Redesigning a nanobody against L-rhamnose mutarotase

The starting design is a nanobody set against a mostly helical patch of L-rhamnose mutarotase from Sphingopyxis. All structures and outcomes here come from a structure prediction model, and real binding may differ.

Target: MRARAVYLLDLRDADLAQEYADWHRPGRVPPAVLSDIRTAGIVGMEIFHSGNRLAMVVETREDGNLNCLRPGPETRAWEACMDAYQQPLSGAPMAVKWQPTNCIFNLSDHEN

Starting design: EVQLVESGGGLVQAGGSLRLSCVASGITVLDQIMAWYRQPPGNERDWVATIARRVTTYADSVKGRFTVSRDNAKNTLYLQMNSLEPEDTATYYCWDFQRNIWGQGTLVTVSS

Here is the predicted structure of the unmutated complex.
Amino acid sequence: MRARAVYLLDLRDADLAQEYADWHRPGRVPPAVLSDIRTAGIVGMEIFHSGNRLAMVVETREDGNLNCLRPGPETRAWEACMDAYQQPLSGAPMAVKWQPTNCIFNLSDHEN
Amino acid sequence: EVQLVESGGGLVQAGGSLRLSCVASGITVLDQIMAWYRQPPGNERDWVATIARRVTTYADSVKGRFTVSRDNAKNTLYLQMNSLEPEDTATYYCWDFQRNIWGQGTLVTVSS
Repeated sequence: MRARAVYLLDLRDADLAQEYADWHRPGRVPPAVLSDIRTAGIVGMEIFHSGNRLAMVVETREDGNLNCLRPGPETRAWEACMDAYQQPLSGAPMAVKWQPTNCIFNLSDHEN
Repeated sequence: EVQLVESGGGLVQAGGSLRLSCVASGITVLDQIMAWYRQPPGNERDWVATIARRVTTYADSVKGRFTVSRDNAKNTLYLQMNSLEPEDTATYYCWDFQRNIWGQGTLVTVSS
């Protein structure tokens, strides 16, 4: 059984989008970062952008979520580097980077 | 084979300047997230600076004094260190985030 969540974040400027995306291509993310993500019970993770807006889709086992992520030193260094590309959404609470969202429609709720 | 070779260390007076170099082979530094770390005598390695294409970040202790840069034609990473203090005495290393590869280090000694 997998749970799905969607999070939002902005890039500081839309012209950083290609650079940001390139760092996430296969082989570019350090193995220790990928290991930390998997250890948190994350079984799927995709990041999309339109202009400067990022949307991250996360799939977890029932016992996992982003709050279970316990970053090691490599993941902390990676996140510090990514922070230079990113900014919180306008009006986001202090200390919240990836803003959680509410699912307001699921077709499966209407067909079964 | 991937190699990183640091050079440019030496003895310098407090208030002085020094430029370190890290020559890479087997990778293209533009295509990597590269960092400088330092290890003061008897201490752990501390992060100094990171460069990811156009984006640079610095430890608070070196902001405004140190500048990381890159020469793509020479496949070389630089660390310009100004206003040096005795607390900057350390062996300085360059590091490739994605490959987890370190150079051999170059010693910087800052005398009073």

Numbering runs sequentially along each chain, without an antibody scheme. The binder's CDR1 reaches target W23, W78 and C81, CDR2 lies along E19, W23, A84 and Y85, and CDR3 meets R28, E74, A77 and W78. Each trial modifies the working design, the best so far, and is compared with it.

Problem 1. Binder D31, in CDR1, only grazes target W23 and R28. What does D31→S do?

Solution. It is predicted to diminish binding. The serine's backbone hydrogen-bonds to target R28, and binder F97 gains contact with target P30, but these may not offset losing a negative charge near the arginine.

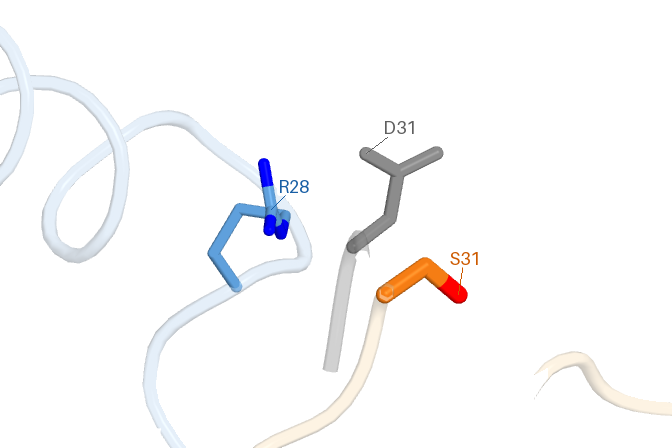
D31→S beside target R28, with the old side chain gray, the new one orange and target residues blue. Throughout, dashed lines are the polar contacts of just the one model drawn; the text follows the consensus of the predictions, so the two can differ.

Problem 2. In CDR2, binder T50 rests on target C81, while A52 touches target W23 and hydrogen-bonds through its backbone to Y85. How do T50→Y and A52→S fare together with D31→E?

Solution. Predicted binding diminishes sharply, and no reliable pose emerges. Tyrosine may crowd C81, but no substitution can be singled out.

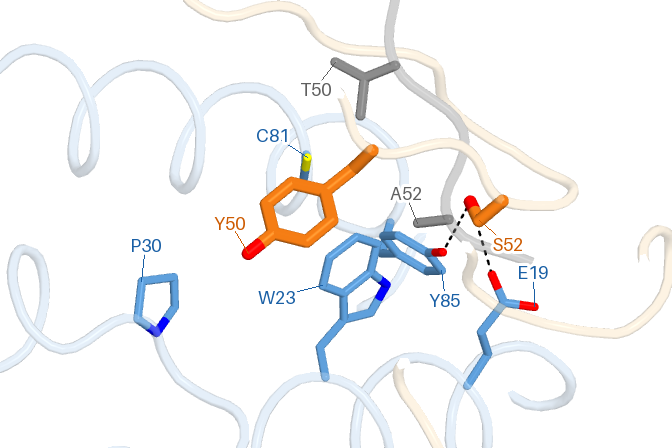
T50→Y and A52→S among target E19, W23, P30, C81 and Y85.

Problem 3. Binder V55, in CDR2, leans on target A84 and Y85. Binder Q98, in CDR3, touches target R28 and hydrogen-bonds to its backbone. What follows from D31→A, V55→I and Q98→L?

Solution. The trio is predicted to diminish binding greatly, leaving the pose uncertain. Leucine cannot make glutamine's side-chain hydrogen bond, which may contribute.

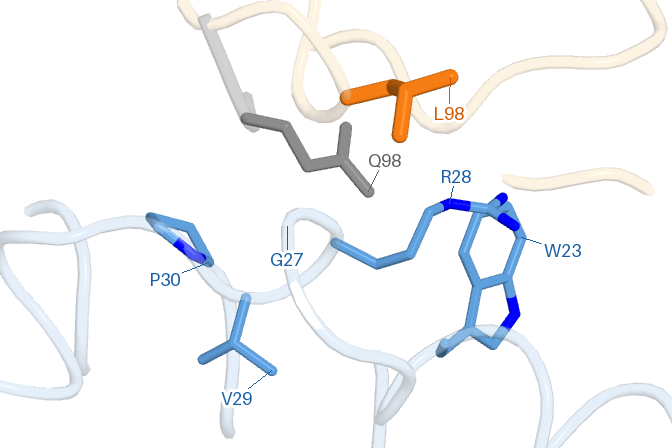
Q98→L near target W23, G27, R28, V29 and P30.

Problem 4. What does D31→A do alone, at the edge of target W23 and R28?

Solution. Binding is expected to diminish. Alanine merely brushes W23 and, like serine, offers R28 no charge. The drop is smaller than in trial 3, suggesting that the other substitutions added to that loss.

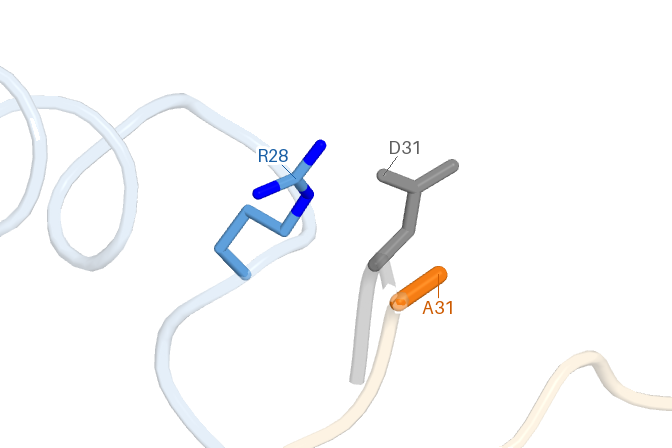
D31→A beside target R28.

Problem 5. Binder R54, in CDR2, forms a salt bridge with target E19 and a hydrogen bond to the backbone of D15. What about R54→F?

Solution. The model predicts greatly diminished binding and cannot place the binder confidently. A bulky ring unable to supply those bonds probably suits this acidic spot poorly.

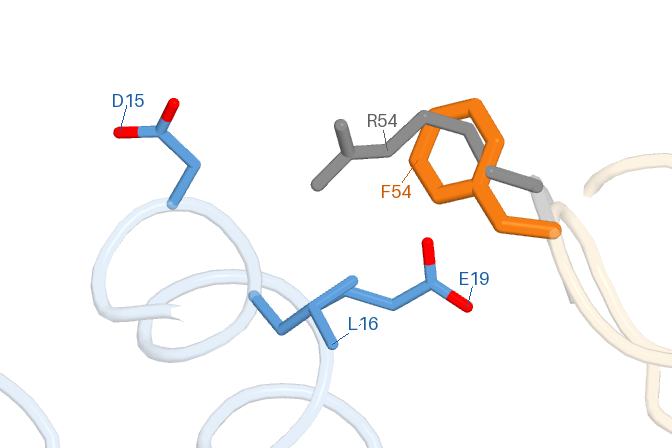
R54→F near target D15, L16 and E19.

Problem 6. How does D31→F fare near target W23 and R28?

Solution. It is predicted to diminish binding steeply. With no dependable pose, contacts cannot explain why.

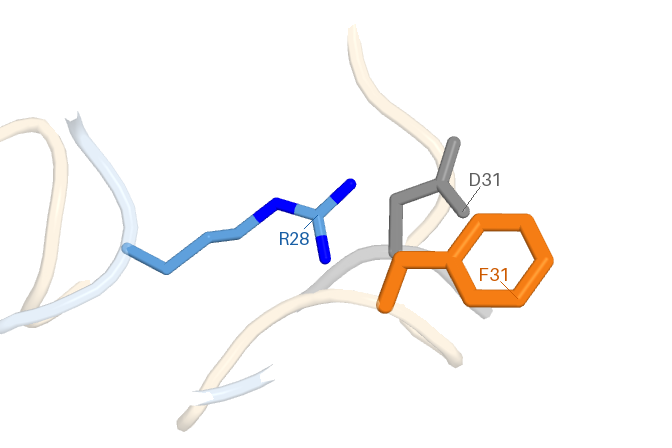
D31→F beside target R28.

Problem 7. Binder Q32, in CDR1, skims target W23. Binder R53, in CDR2, lies against target E19 and W23, near the like-charged R28. What if Q32→Y and R53→G accompany R54→S, which replaces the salt-bridging arginine?

Solution. Together they are expected to diminish binding. Binder S54 hydrogen-bonds to target E19 and F97 reaches target P30, but Y32 and G53 touch the target only lightly. Losing the packing of R53 is one plausible cost.

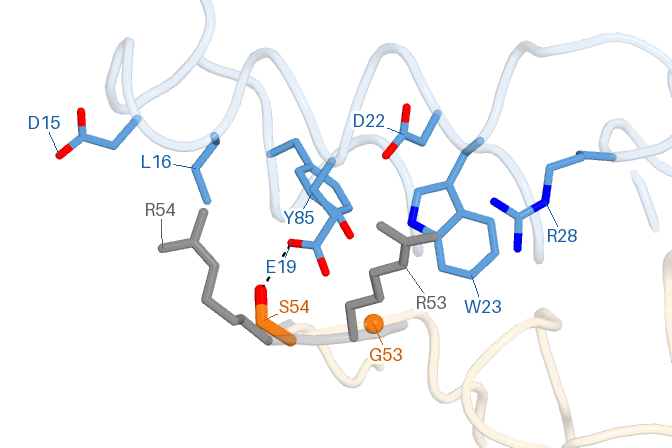
R53→G and R54→S near target D15, E19, D22, W23 and R28.

Problem 8. What does D31→Y bring to the light contact with target W23 and R28?

Solution. Predicted binding diminishes, though less than with phenylalanine, and the pose is unresolved. Every lone replacement of D31 so far removes its charge, a possible shared cause.

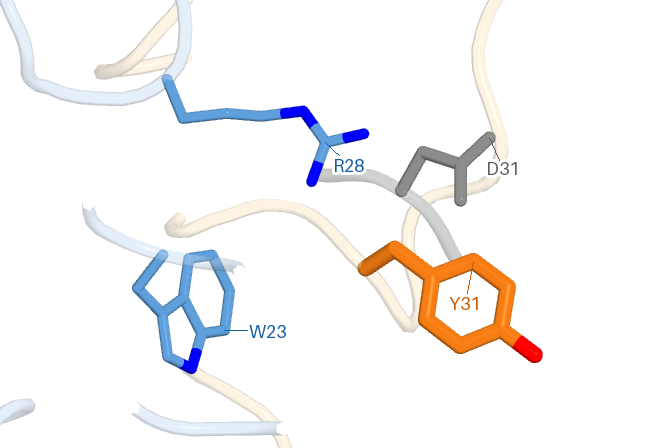
D31→Y near target W23 and R28.

Problem 9. Binder R54 still bonds to target D15 and E19. What does R54→S do alone?

Solution. It is predicted to boost binding and enters the working design. Serine hydrogen-bonds to E19 through both backbone and side chain, so a compact polar group can apparently replace the salt bridge. This points to the other substitutions as the trouble in trial 7.

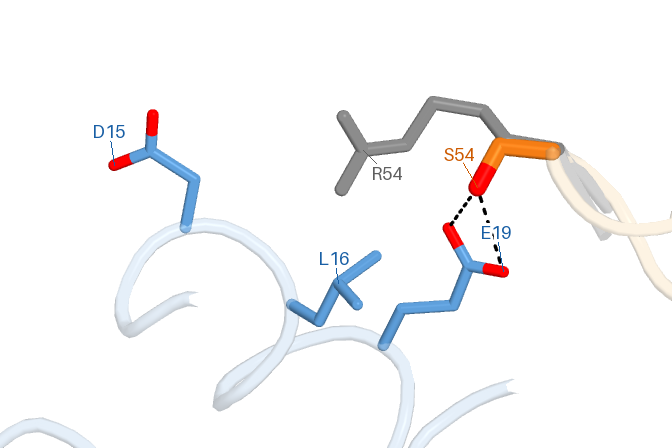
R54→S near target D15, L16 and E19.

Problem 10. Binder T28, in CDR1, makes no lasting target contact. Does T28→I matter?

Solution. Predicted binding is essentially unchanged, probably because isoleucine also stays clear of the target. Threonine remains.

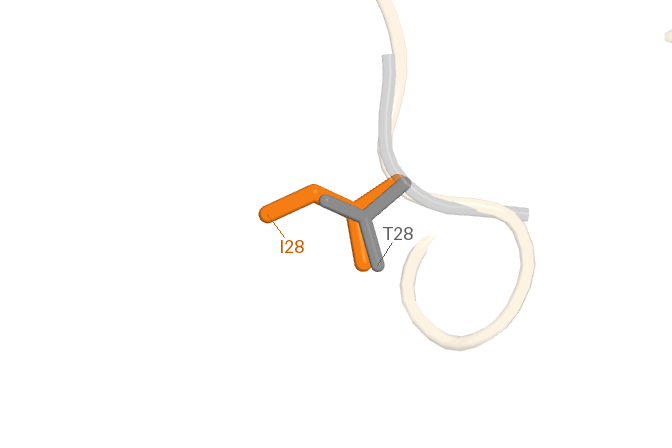
T28→I, with no target residue close enough to show.

Problem 11. Binder R53 now forms a salt bridge with target D22, while still touching E19 and W23 near R28. What comes of R53→K?

Solution. Binding is expected to hold steady, so arginine stays. Lysine keeps the packing but loses both the salt bridge and the close approach to R28, effects that may cancel. Binder A52 also gains packing against target Y85.

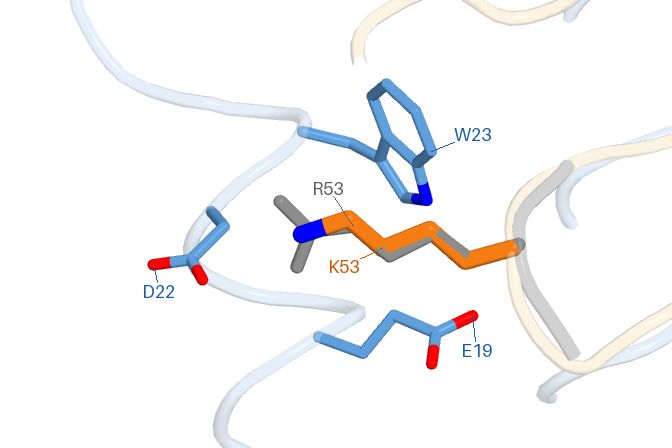
R53→K beside target E19, D22 and W23.

Problem 12. Binder F97, in CDR3, sits on target A77 and W78. Binder T57, in CDR2, grazes target A80 and A84, as D31 does W23 and R28. How do D31→Y, T57→S and F97→L combine?

Solution. They are predicted to boost binding, and all are carried forward. L97 nestles against target P30, E74, A77 and W78. Binder Q98 gains contact with P30, and binder N100 touches and hydrogen-bonds to E74. Y31 remains peripheral and S57 loses steady contact. Leucine may let CDR3 settle closer, though this trial cannot assign credit.

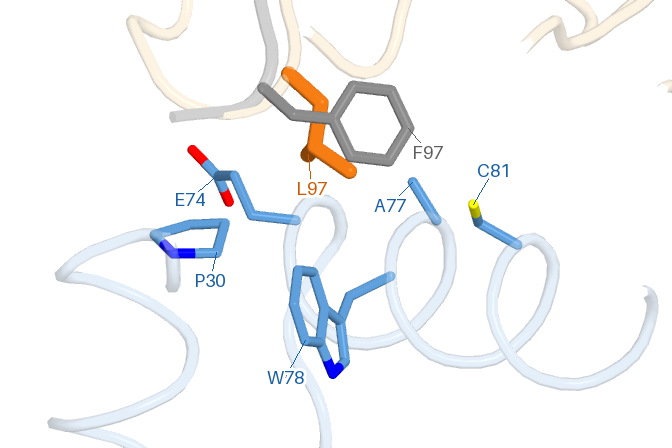
F97→L among target P30, E74, A77, W78 and C81.

Problem 13. Binder I33, in CDR1, fits against target W23, W78 and C81. What happens with I33→E?

Solution. A large loss follows: the substitution is predicted to diminish binding, and no trustworthy pose remains. Burying a carboxylate in this hydrophobic patch is probably costly.

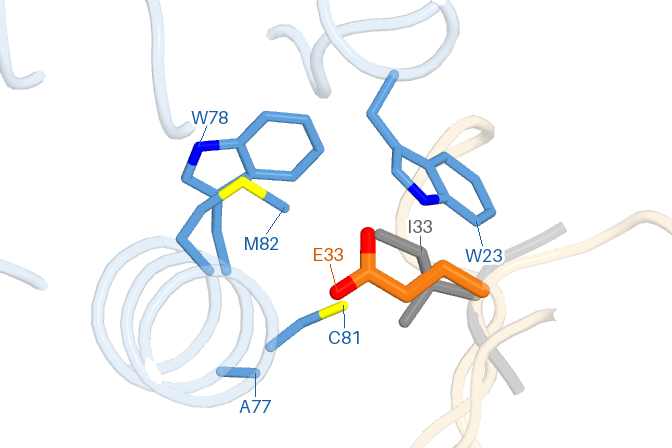
I33→E among target W23, A77, W78, C81 and M82.

Problem 14. Binder L97 contacts target P30, E74, A77 and W78. What does the reversal L97→F do?

Solution. Modelled binding diminishes greatly. Phenylalanine keeps P30, A77 and W78, but neither it nor binder N100 packs against E74. This isolates leucine's value in the current design and suggests that shape matters more than hydrophobic bulk.

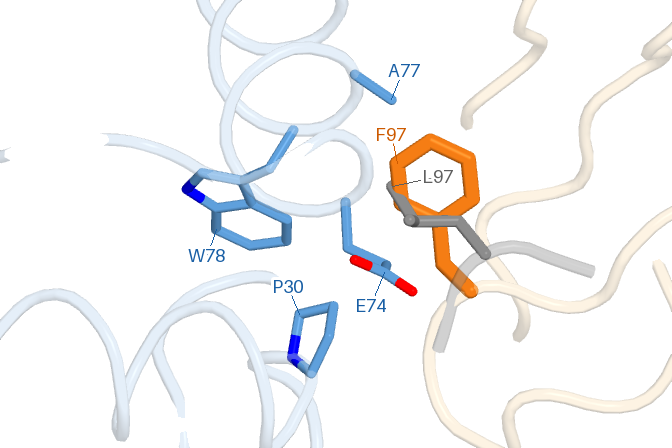
L97→F beside target P30, E74, A77 and W78.

Problem 15. Binder Y31 brushes target W23 and R28, M34 in CDR1 has no steady contact, and S54 bonds to target E19. What results from Y31→D, M34→I and S54→R?

Solution. Predicted binding barely moves, and the working design stands. R54 regains its bonds to target D15 and E19, D31 touches lightly, and I34 stays out of contact. The substitutions may offset one another, or serine's advantage may depend on context.

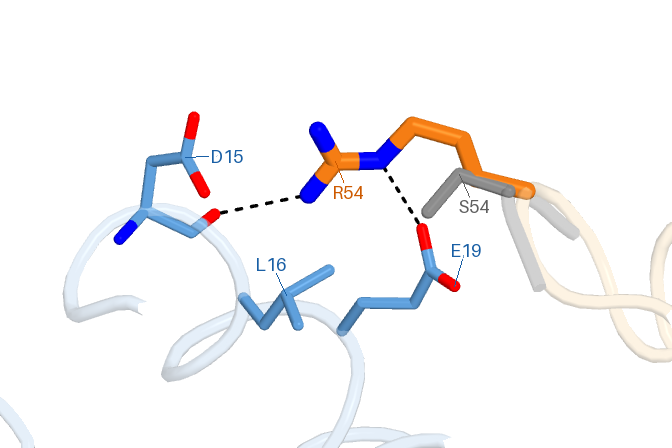
S54→R near target D15, L16 and E19.

Problem 16. Binder S57 has no steady hold on the target. What does S57→I change?

Solution. It is predicted to boost binding and is kept. Isoleucine reaches target A80, although binder V55 loses its packing on target A84. The larger nonpolar side chain probably covers the alanine's small hydrophobic surface better.

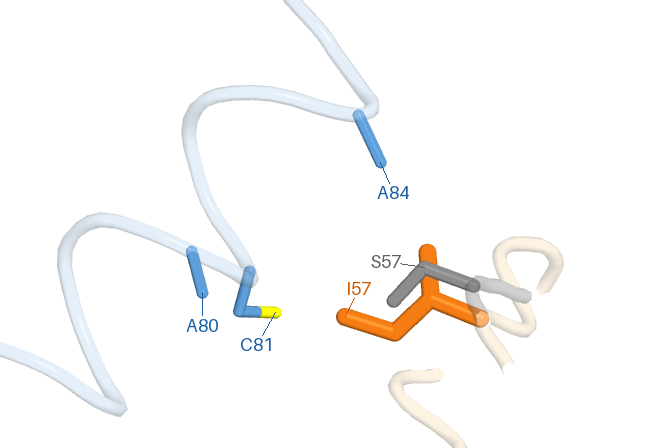
S57→I near target A80, C81 and A84.

The best design overall carries D31→Y, R54→S, T57→I and F97→L. Together they are predicted to boost binding greatly over the start, with a confidently modelled interface.

Final design: EVQLVESGGGLVQAGGSLRLSCVASGITVLYQIMAWYRQPPGNERDWVATIARSVTIYADSVKGRFTVSRDNAKNTLYLQMNSLEPEDTATYYCWDLQRNIWGQGTLVTVSS

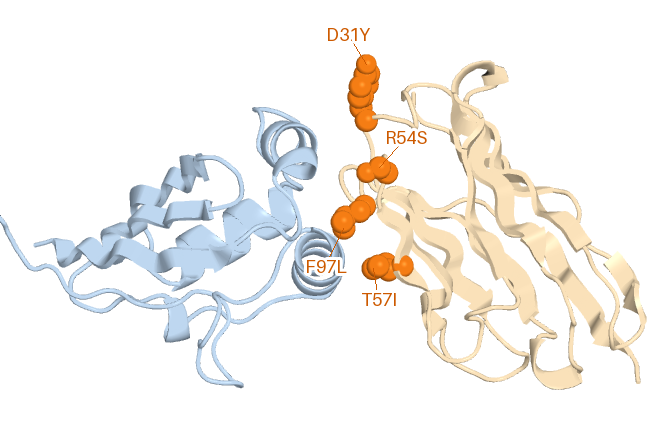
The final complex, with the target pale blue, the binder pale orange and side chains that differ from the start as orange spheres.

Against this target, the predictions favor hydrophobic side chains of suitable shape: isoleucine at binder 33 on target W23, W78 and C81, leucine at 97 among P30, E74, A77 and W78, and isoleucine at 57 on A80. Binder A52 and V55 add packing on target W23 and Y85, and binder W95 on target E74 and A77.

Around these, they favor polar partners. Binder 54 suits a hydrogen-bond donor for target E19, with serine preferred in the direct comparison, and 53 accepts arginine or lysine along E19 and W23. Binder Q98 and N100 bond to target R28 and E74, though neither is tested alone. Position 31 depends on context: tyrosine rests on target R28 in the final design, yet every lone replacement of the original aspartate fares worse. The predictions argue most clearly against an acidic side chain at 33 and phenylalanine at 31, 54 or 97.